The starting design is a 122-residue nanobody bound, in the model, to an HK97 gp10 family phage protein from Enterococcus. All structures here are computer-generated, and every effect on binding is predicted from them rather than measured.

Target sequence: MKVSLGYKGVDELLKHLEEAVTLRDVQMVVKTNGAELTKRMQEKARFNGHWEGDVFVHPTGFTRRSIRMWLLEGGFVAQVGPQSDYSPYLEYGTRFMSAQPFVGPAFNVQKAIFMKDMQRLFK

Starting nanobody: QVQLQESGGGLVQAGGSLRLSCAVSGSISSNALMGWYRQAPGKQREFVASIVNPSLILYRDSVKGRFTISRDNAKNTVYLQMNSLKPEDTAVYYCNANDIPAAIDAGFEYYWGQGTQVTVSS

Modelled complex:
């Protein structure tokens, strides 16, 4: 599971542009917001133990440590998410475990910040 | 859900001007990347211009200085003012909306209009 900030396809548009200075500022906003999202998601990834059938599964921090960021599309997209197979169960819960969301809440906060940063980019 | 409708195309003599409009129905982010693309017969669709806000505007090199893109969020409309038109500008012009993903594992949201014909006679 993962979330993305930025704009797809802008890297290919560069072939048709005379000036790239504005685009460097976009890349910086994307990178900065991606790093902030990664950190925010890690901070929210604090879980309790839960039951799976008659087995109690203790929290290990593995999901939190598995959160990674990628810069894609020439730096115009930041993609962030946990690499743990357990992440959907934590985010949405199961019949035995209440949801402990960390991806969605982090994304919603950071998306609002990203949108404001884009609006301020050059005044 | 989201629909884009272009208007303002037509026949014009070389050196003339046209203004294209793209009306957006439905909900789209004020930070969506709105754009114009064009496709001439037998050619690939090519980028023309795009806008997020007045401070982030991109133009294909061949139209820079002749075309002006603008966006009116109050009217939910994107415009392309095309001046000093040349026969090579003849194409179907398409409006595109490229929005930020809304949710976990969601893709980027792309919407295309049906196109409006621009024909520039020599």
């Amino acid at each position: 599971m993962k979330v993305s900030l930025g704009y797809k396809g802008v890297d290919e548009l560069l072939k048709h542009l005379e000036e790239a200075v504005t685009l460097r500022d976009v890349q910086m906003v994307v990178k900065t917001n991606g790093a902030e999202l990664t950190k925010r998601m890690q901070e929210k990834a604090r879980f309790n133990g839960h039951w799976e059938g008659d087995v109690f599964v203790h929290p290990t921090g593995f999901t939190r440590r598995s959160i990674r960021m990628w810069l894609l599309e020439g730096g115009f997209v930041a993609q962030v998410g946990p690499q743990s197979d357990y992440s959907p169960y934590l985010e949405y819960g199961t019949r035995f475990m209440s949801a402990q969301p960390f991806v969605g809440p982090a994304f919603n906060v950071q998306k609002a910040i990203f949108m404001k940063d884009m609006q301020r980019l050059f005044k | 859900q989201v629909q884009l409708q272009e208007s303002g195309g037509g026949l014009v003599q070389a050196g003339g001007s046209l203004r294209l409009s793209c009306a957006v129905s439905g909900s789209i982010s004020s930070n969506a990347l709105m754009g114009w693309y064009r496709q001439a017969p037998g050619k690939q669709r090519e980028f023309v211009a795009s806008i997020v806000n007045p401070s982030l505007i991109l133009y294909r090199d061949s139209v820079k200085g002749r075309f002006t893109i603008s966006r009116d969020n109050a009217k939910n409309t994107v415009y392309l003012q095309m001046n000093s038109l040349k026969p090579e500008d003849t194409a179907v012009y398409y409006c595109n909306a490229n929005d930020i993903p809304a949710a976990i594992d969601a893709g980027f949201e792309y919407y295309w209009g049906q196109g409006t014909q621009v024909t520039v006679s020599s």

Residues are numbered sequentially along each chain, without an antibody numbering scheme. The binder's CDR3 runs along the target's N-terminal segment, with Phe108 against the target's Lys8 and Val77, and Ile100 against its helical Lys111 and Phe114. In CDR2, Leu56 and Leu58 meet a greasy target patch of Leu13, Leu17, Leu23 and Val26. This design is the initial lead, and each mutant is built on the current lead and compared with it.

The first mutant changes leucine 56 to tyrosine, leucine 58 to tyrosine and proline 101 to isoleucine, and is predicted to strengthen binding. The pose shifts. Tyr56 trades the target's Val26 for Thr22, Leu23 and Phe122 and hydrogen-bonds to the Leu121 backbone, while Tyr58 stays against the target's Leu17 and Leu23 and bonds to Thr22. Ile101 gives up proline's backbone bond to the target's Lys111 and pairs with the Gly6 backbone, plausibly helped by having the amide hydrogen proline lacks. All three substitutions carry forward, with the credit shared.

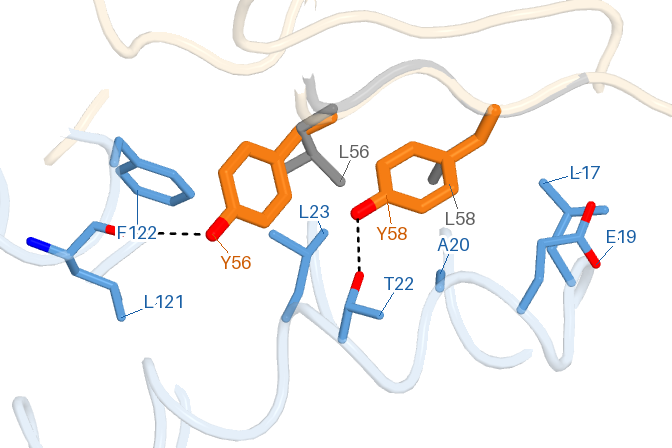
Leucines 56 and 58 to tyrosine near target Thr22, Leu23 and Phe122, with the old binder overlaid on the new pose, old side chains gray, new ones orange and target residues blue. These views use one predicted model apiece and draw its polar contacts as dashes; the discussion ignores those that don't recur across predictions.

Combining serine 50 to aspartate, asparagine 98 to threonine and phenylalanine 108 to tyrosine is predicted to weaken binding sharply. The model cannot place this mutant reliably. In the lead, Ser50 grazes the target's Leu13, and Asn98 and Phe108 rest against its Lys8. A charge beside that leucine may be costly.

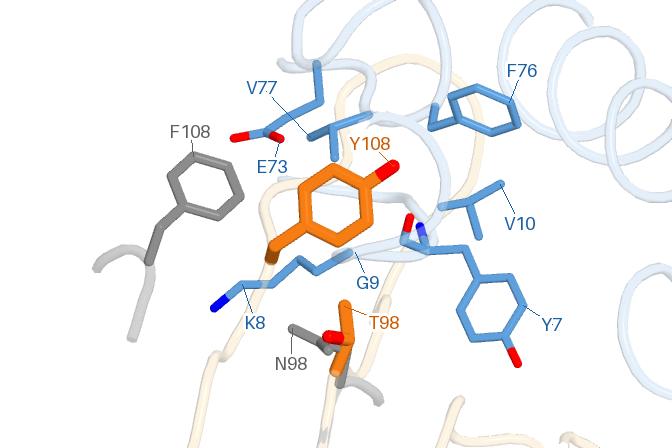
Phenylalanine 108 to tyrosine and asparagine 98 to threonine near target Lys8 and Val77, overlaid on the earlier pose.

With asparagine 53 to aspartate and tyrosine 110 to tryptophan, the design comes out far behind in the prediction. No dependable pose emerges. Tyr110 only brushes the target's Lys8, but Asn53 hydrogen-bonds to its Phe122 backbone, and aspartate cannot replace an amide as a donor.

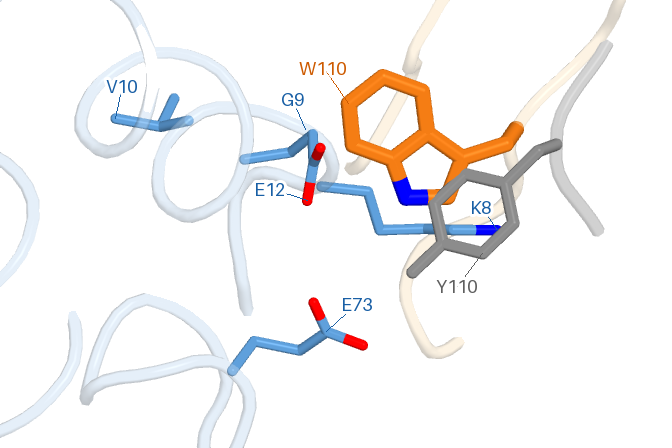
Tyrosine 110 to tryptophan near target Lys8 and Glu12, overlaid on the earlier pose.

Changing asparagine 31 to serine and tyrosine 110 to aspartate is predicted to boost binding. In CDR1, Ser31 keeps the backbone bond to the target's Tyr7 and the contact with Phe122, while Asp110 makes no lasting contact. The contacts do not explain the gain, but both substitutions join the lead.

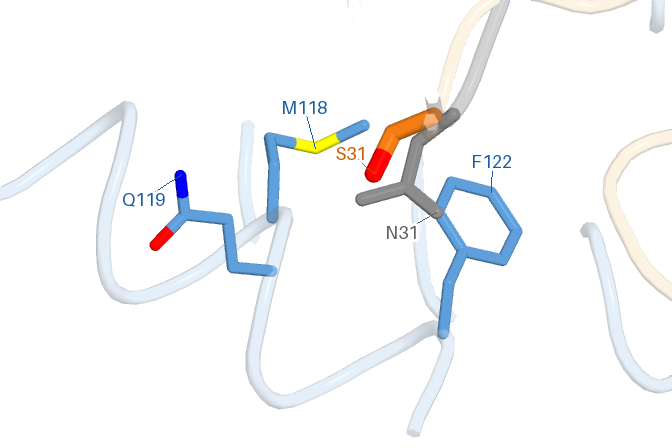
Asparagine 31 to serine beside target Met118, Gln119 and Phe122.

Returning serine 31 to asparagine while changing isoleucine 100 to valine leaves predicted binding about level. Asn31 retains the bond to the target's Tyr7 but not the Phe122 contact. Val100 meets the same target cluster as isoleucine, Tyr7, Phe114, Met115 and Met118, so a slightly smaller hydrophobic residue seems tolerable. The lead stays.

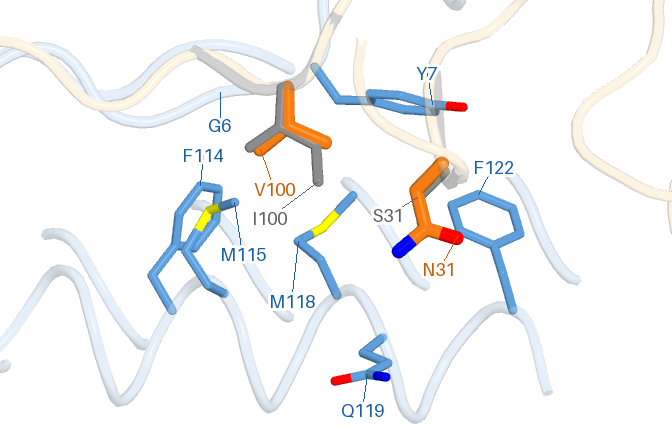
Isoleucine 100 to valine and serine 31 to asparagine near target Tyr7, Phe114 and Met118.

A mutant carrying alanine 32 to aspartate, aspartate 105 to glycine and phenylalanine 108 to leucine is predicted to diminish binding greatly. Its placement is uncertain. In the lead, Ala32 skims the target's Tyr7, Asp105 bonds to the Lys2 backbone, and Phe108 covers Leu72 and Val77. Glycine would remove a side-chain bond and might loosen the loop.

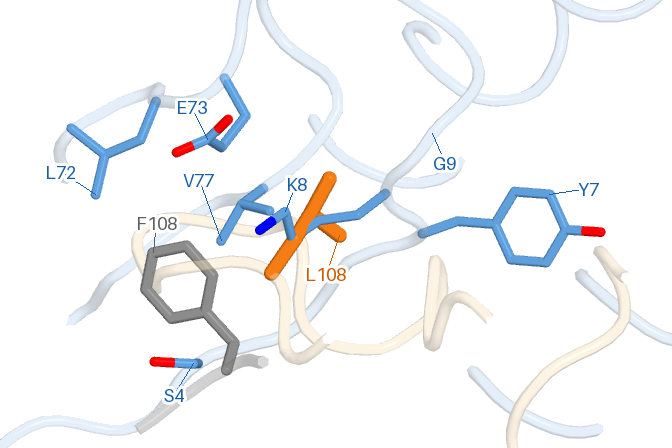
Phenylalanine 108 to leucine near target Lys8, Leu72 and Val77, overlaid on the earlier pose.

Asparagine 53 to aspartate, tyrosine 56 to lysine and phenylalanine 108 to isoleucine together fall far behind in the prediction. Asp53 loses the bond to the target's Phe122, Lys56 leaves Leu121 and Phe122 for Lys123, and Ile108 no longer reaches Lys8 or Val77. CDR1 also loses its backbone bonds to the target's Tyr7, so the damage is widespread.

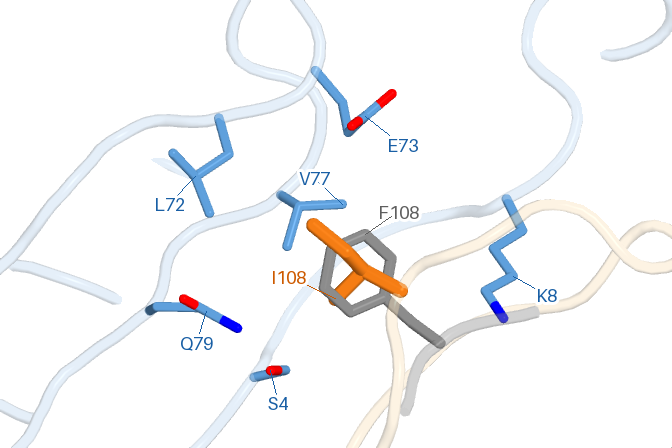
Phenylalanine 108 to isoleucine near target Leu72, Glu73 and Val77.

Predicted binding weakens markedly with serine 31 to phenylalanine, leucine 33 to isoleucine and isoleucine 100 to glutamate. Phe31 spreads onto the target's Met115, Met118 and Gln119, but Ile33 loses Gly9 and Leu13, and Glu100 keeps only Tyr7. Putting a charge into that hydrophobic cluster probably outweighs any added contact.

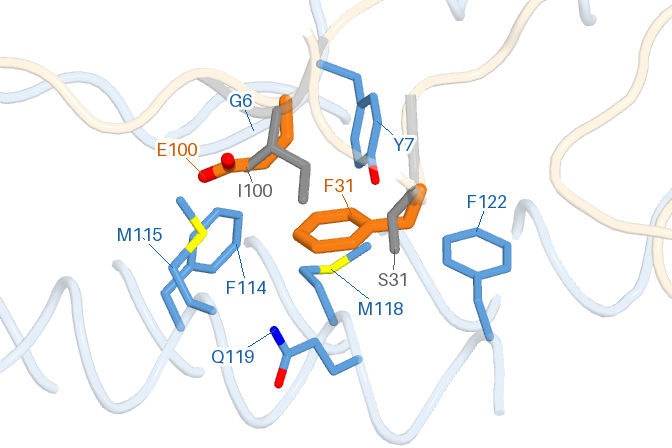
Serine 31 to phenylalanine and isoleucine 100 to glutamate near target Tyr7, Met115 and Met118.

Pairing asparagine 53 to tyrosine with alanine 102 to tyrosine is predicted to weaken binding severely. The model settles on no clear arrangement. Ala102 sits against the target's Phe107 and Lys111, where a ring may not fit, and Asn53's bonding amide is gone too.

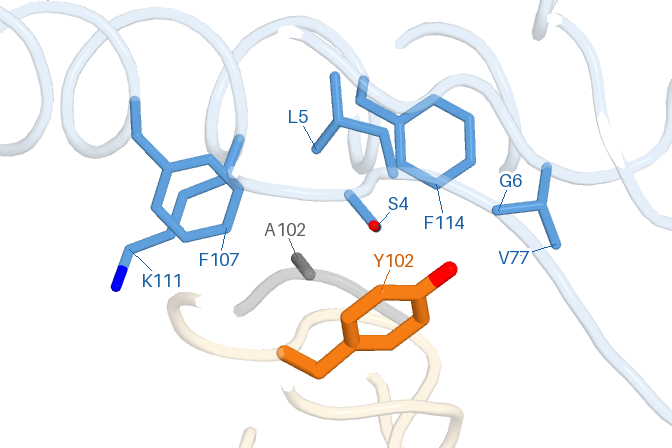
Alanine 102 to tyrosine near target Phe107, Lys111 and Phe114.

The mutant with serine 31 to alanine, valine 52 to isoleucine and isoleucine 101 to leucine comes out behind in the prediction. Ile52 adds contact with the target's Tyr7, but Ala31 loses Phe122, and Leu101 loses Lys8 while keeping the Gly6 backbone bond. Even conservative changes may spoil a close fit.

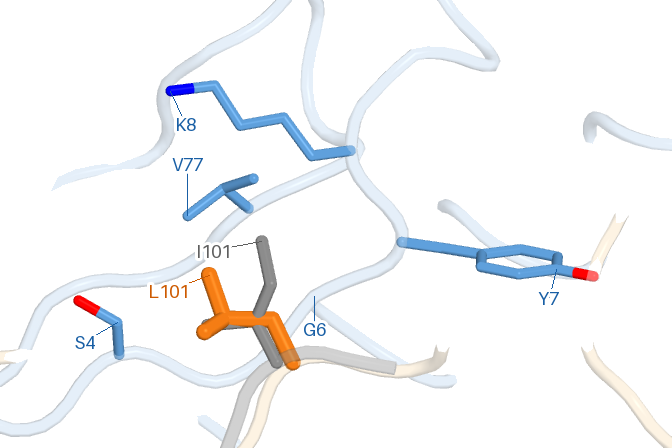
Isoleucine 101 to leucine beside target Ser4, Gly6 and Lys8.

Serine 31 to aspartate plus tyrosine 56 to aspartate is predicted to diminish binding steeply. No trustworthy complex is found. Both original residues touch the target's Phe122, so carboxylates would be poorly matched to this nonpolar ring.

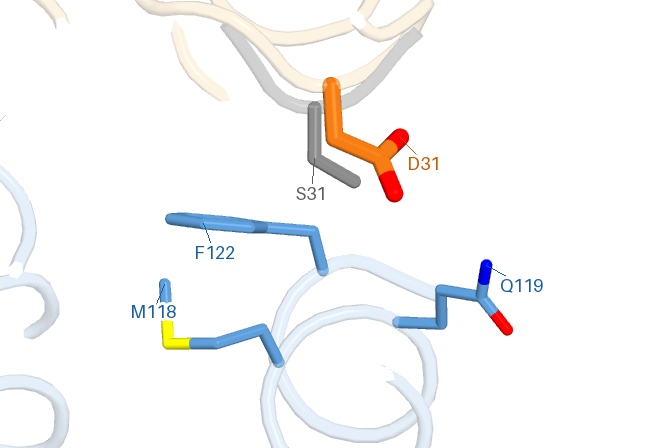
Serine 31 to aspartate near target Met118 and Phe122, overlaid on the earlier pose.

On its own, leucine 33 to phenylalanine is predicted to strengthen binding. Leu33 touched the target's Tyr7, Gly9 and Leu13. The ring keeps Tyr7 and reaches Val10, Leu23 and Phe122, apparently filling a hydrophobic hollow well enough to offset a lost backbone bond to Tyr7 and a lost salt bridge between binder Lys64 and target Glu19. Phe33 joins the lead.

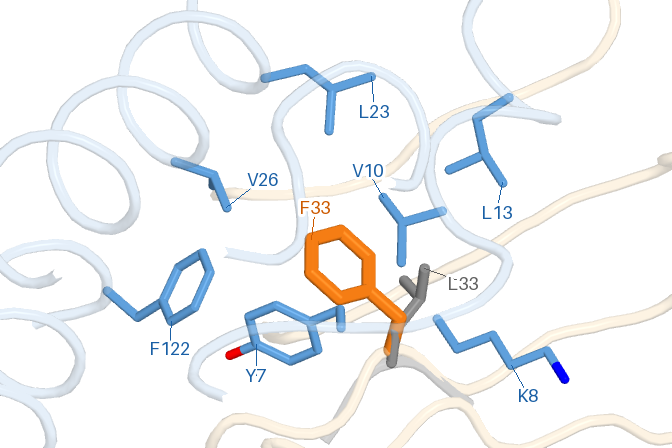
Leucine 33 to phenylalanine among target Tyr7, Val10, Leu23 and Phe122.

Tyrosine 56 to arginine, also alone, comes out far behind in the prediction. Arginine abandons the target's Thr22, Leu121 and Phe122 and bonds to the backbones of His16 and Lys123. The pose moves, and Phe33 loses the target's Tyr7 and Val10. The tyrosine therefore seems to help seat its neighbors as well.

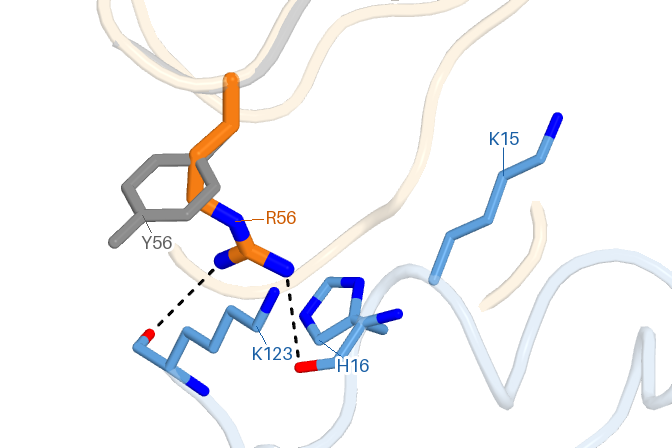
Tyrosine 56 to arginine near target His16 and Lys123, with the old binder overlaid on the new pose.

Changing isoleucine 100 to aspartate and alanine 102 to glycine is predicted to weaken binding drastically. The pose becomes indeterminate. Both original side chains touch the target's Phe114, and as with glutamate earlier, an acid at position 100 probably suits these oily surroundings badly.

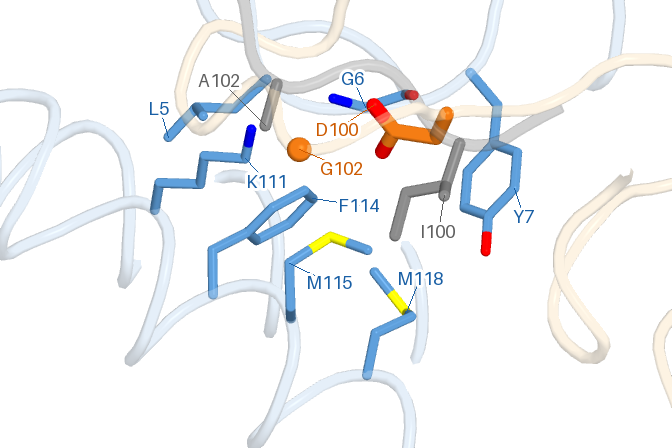
Isoleucine 100 to aspartate and alanine 102 to glycine near target Phe114 and Met118, overlaid on the earlier pose.

Isoleucine 101 to aspartate with aspartate 105 to glutamate also lands far behind in the prediction. The binder has no convincing placement. In the lead, these positions pair with the backbones of the target's Gly6 and Lys2, and a new charge or a longer side chain may upset that alignment.

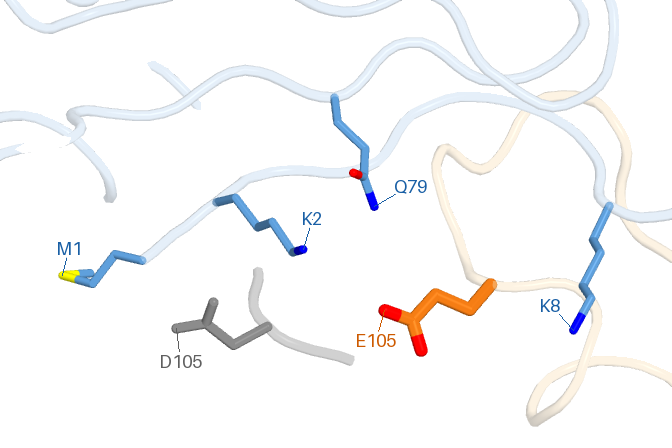
Aspartate 105 to glutamate near target Met1 and Lys2, overlaid on the earlier pose.

Phenylalanine 108 to methionine and glutamate 109 to tyrosine are together predicted to boost binding. Met108 keeps the target's Lys8 and Val77 and adds Ser4, perhaps because its flexible, unbranched chain follows the strand surface. Tyr109 lightly brushes the target's Lys8, where glutamate made no lasting contact. Both carry forward, though their contributions cannot be separated.

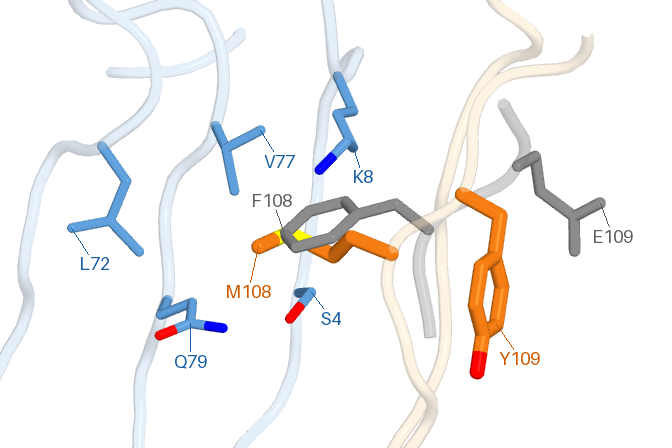
Phenylalanine 108 to methionine and glutamate 109 to tyrosine near target Ser4, Lys8 and Val77.

Phenylalanine 33 to leucine, tyrosine 58 to leucine and isoleucine 101 to valine are predicted to diminish binding heavily. Of their former target partners, Leu33 keeps only Val10, Leu58 only Leu17, and Val101 only Ser4 and the Gly6 backbone bond. The smaller side chains seem to leave the interface underfilled.

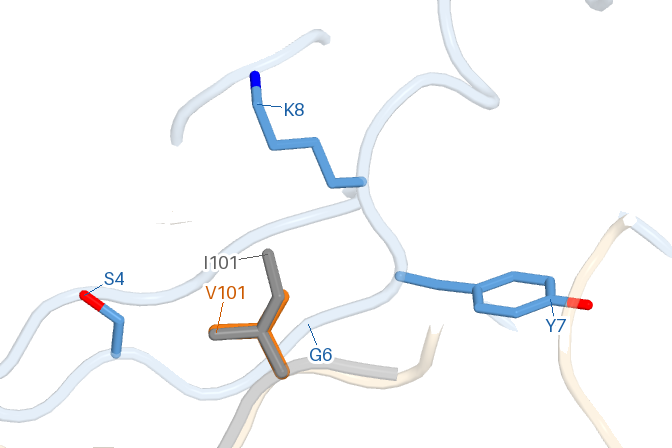
Isoleucine 101 to valine beside target Ser4, Gly6, Tyr7 and Lys8.

With serine 50 to glutamine, asparagine 53 to tyrosine and aspartate 99 to arginine, predicted binding is much weaker. The model offers no secure pose. Glutamine may crowd the target's Leu13, tyrosine removes the amide that bonds to Phe122, and arginine adds bulk beside Gly6 and Tyr7.

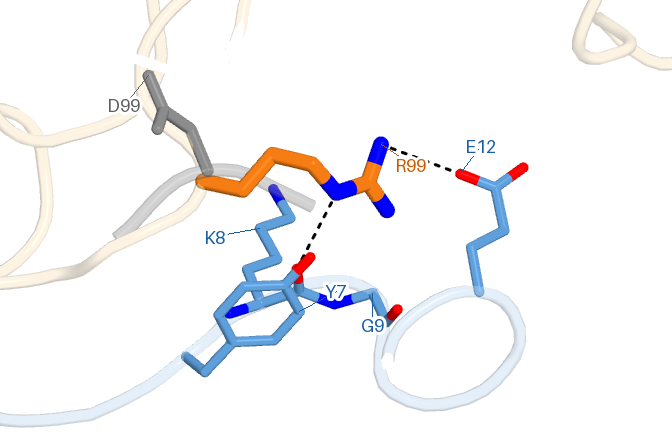
Aspartate 99 to arginine near target Tyr7 and Lys8, overlaid on the earlier pose.

The best design overall is the current lead, carrying Ser31, Phe33, Tyr56, Tyr58, Ile101, Met108, Tyr109 and Asp110. It comes out far ahead of the start in the prediction, and its interface is modelled with confidence.

Final nanobody: QVQLQESGGGLVQAGGSLRLSCAVSGSISSSAFMGWYRQAPGKQREFVASIVNPSYIYYRDSVKGRFTISRDNAKNTVYLQMNSLKPEDTAVYYCNANDIIAAIDAGMYDYWGQGTQVTVSS

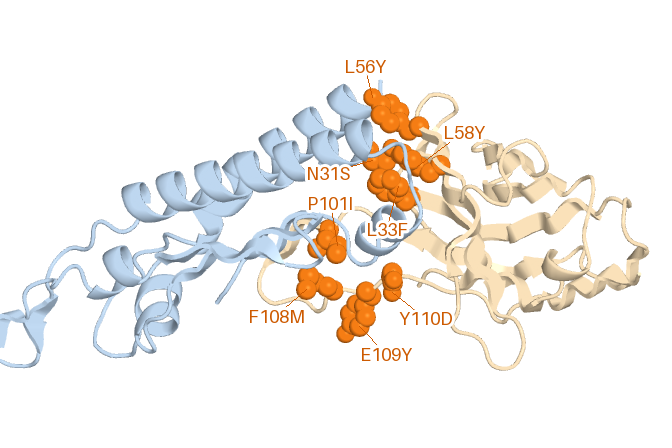
The whole final complex, with the target pale blue, the binder pale orange and side chains that differ from the start as orange spheres.

For this target, the predictions favor aromatic side chains over the hydrophobic surface formed by its Tyr7, Val10, Leu13, Leu23 and Phe122. On the binder, that means phenylalanine at 33 and tyrosines at 56 and 58, which also hydrogen-bond at the edge. Single substitutions support positions 33 and 56; the rest is inferred from combinations.

The predictions also favor a CDR3 paired with the target's N-terminal backbone, with isoleucine or valine at binder position 100, isoleucine at 101, a small alanine at 102, aspartate at 105 and methionine at 108. Binder Asn53 is best kept for its bond to the target's Phe122 backbone. The changes to avoid are charges at binder positions 31, 50, 56, 100 and 101, bulk at 102, and smaller side chains at 33 and 58.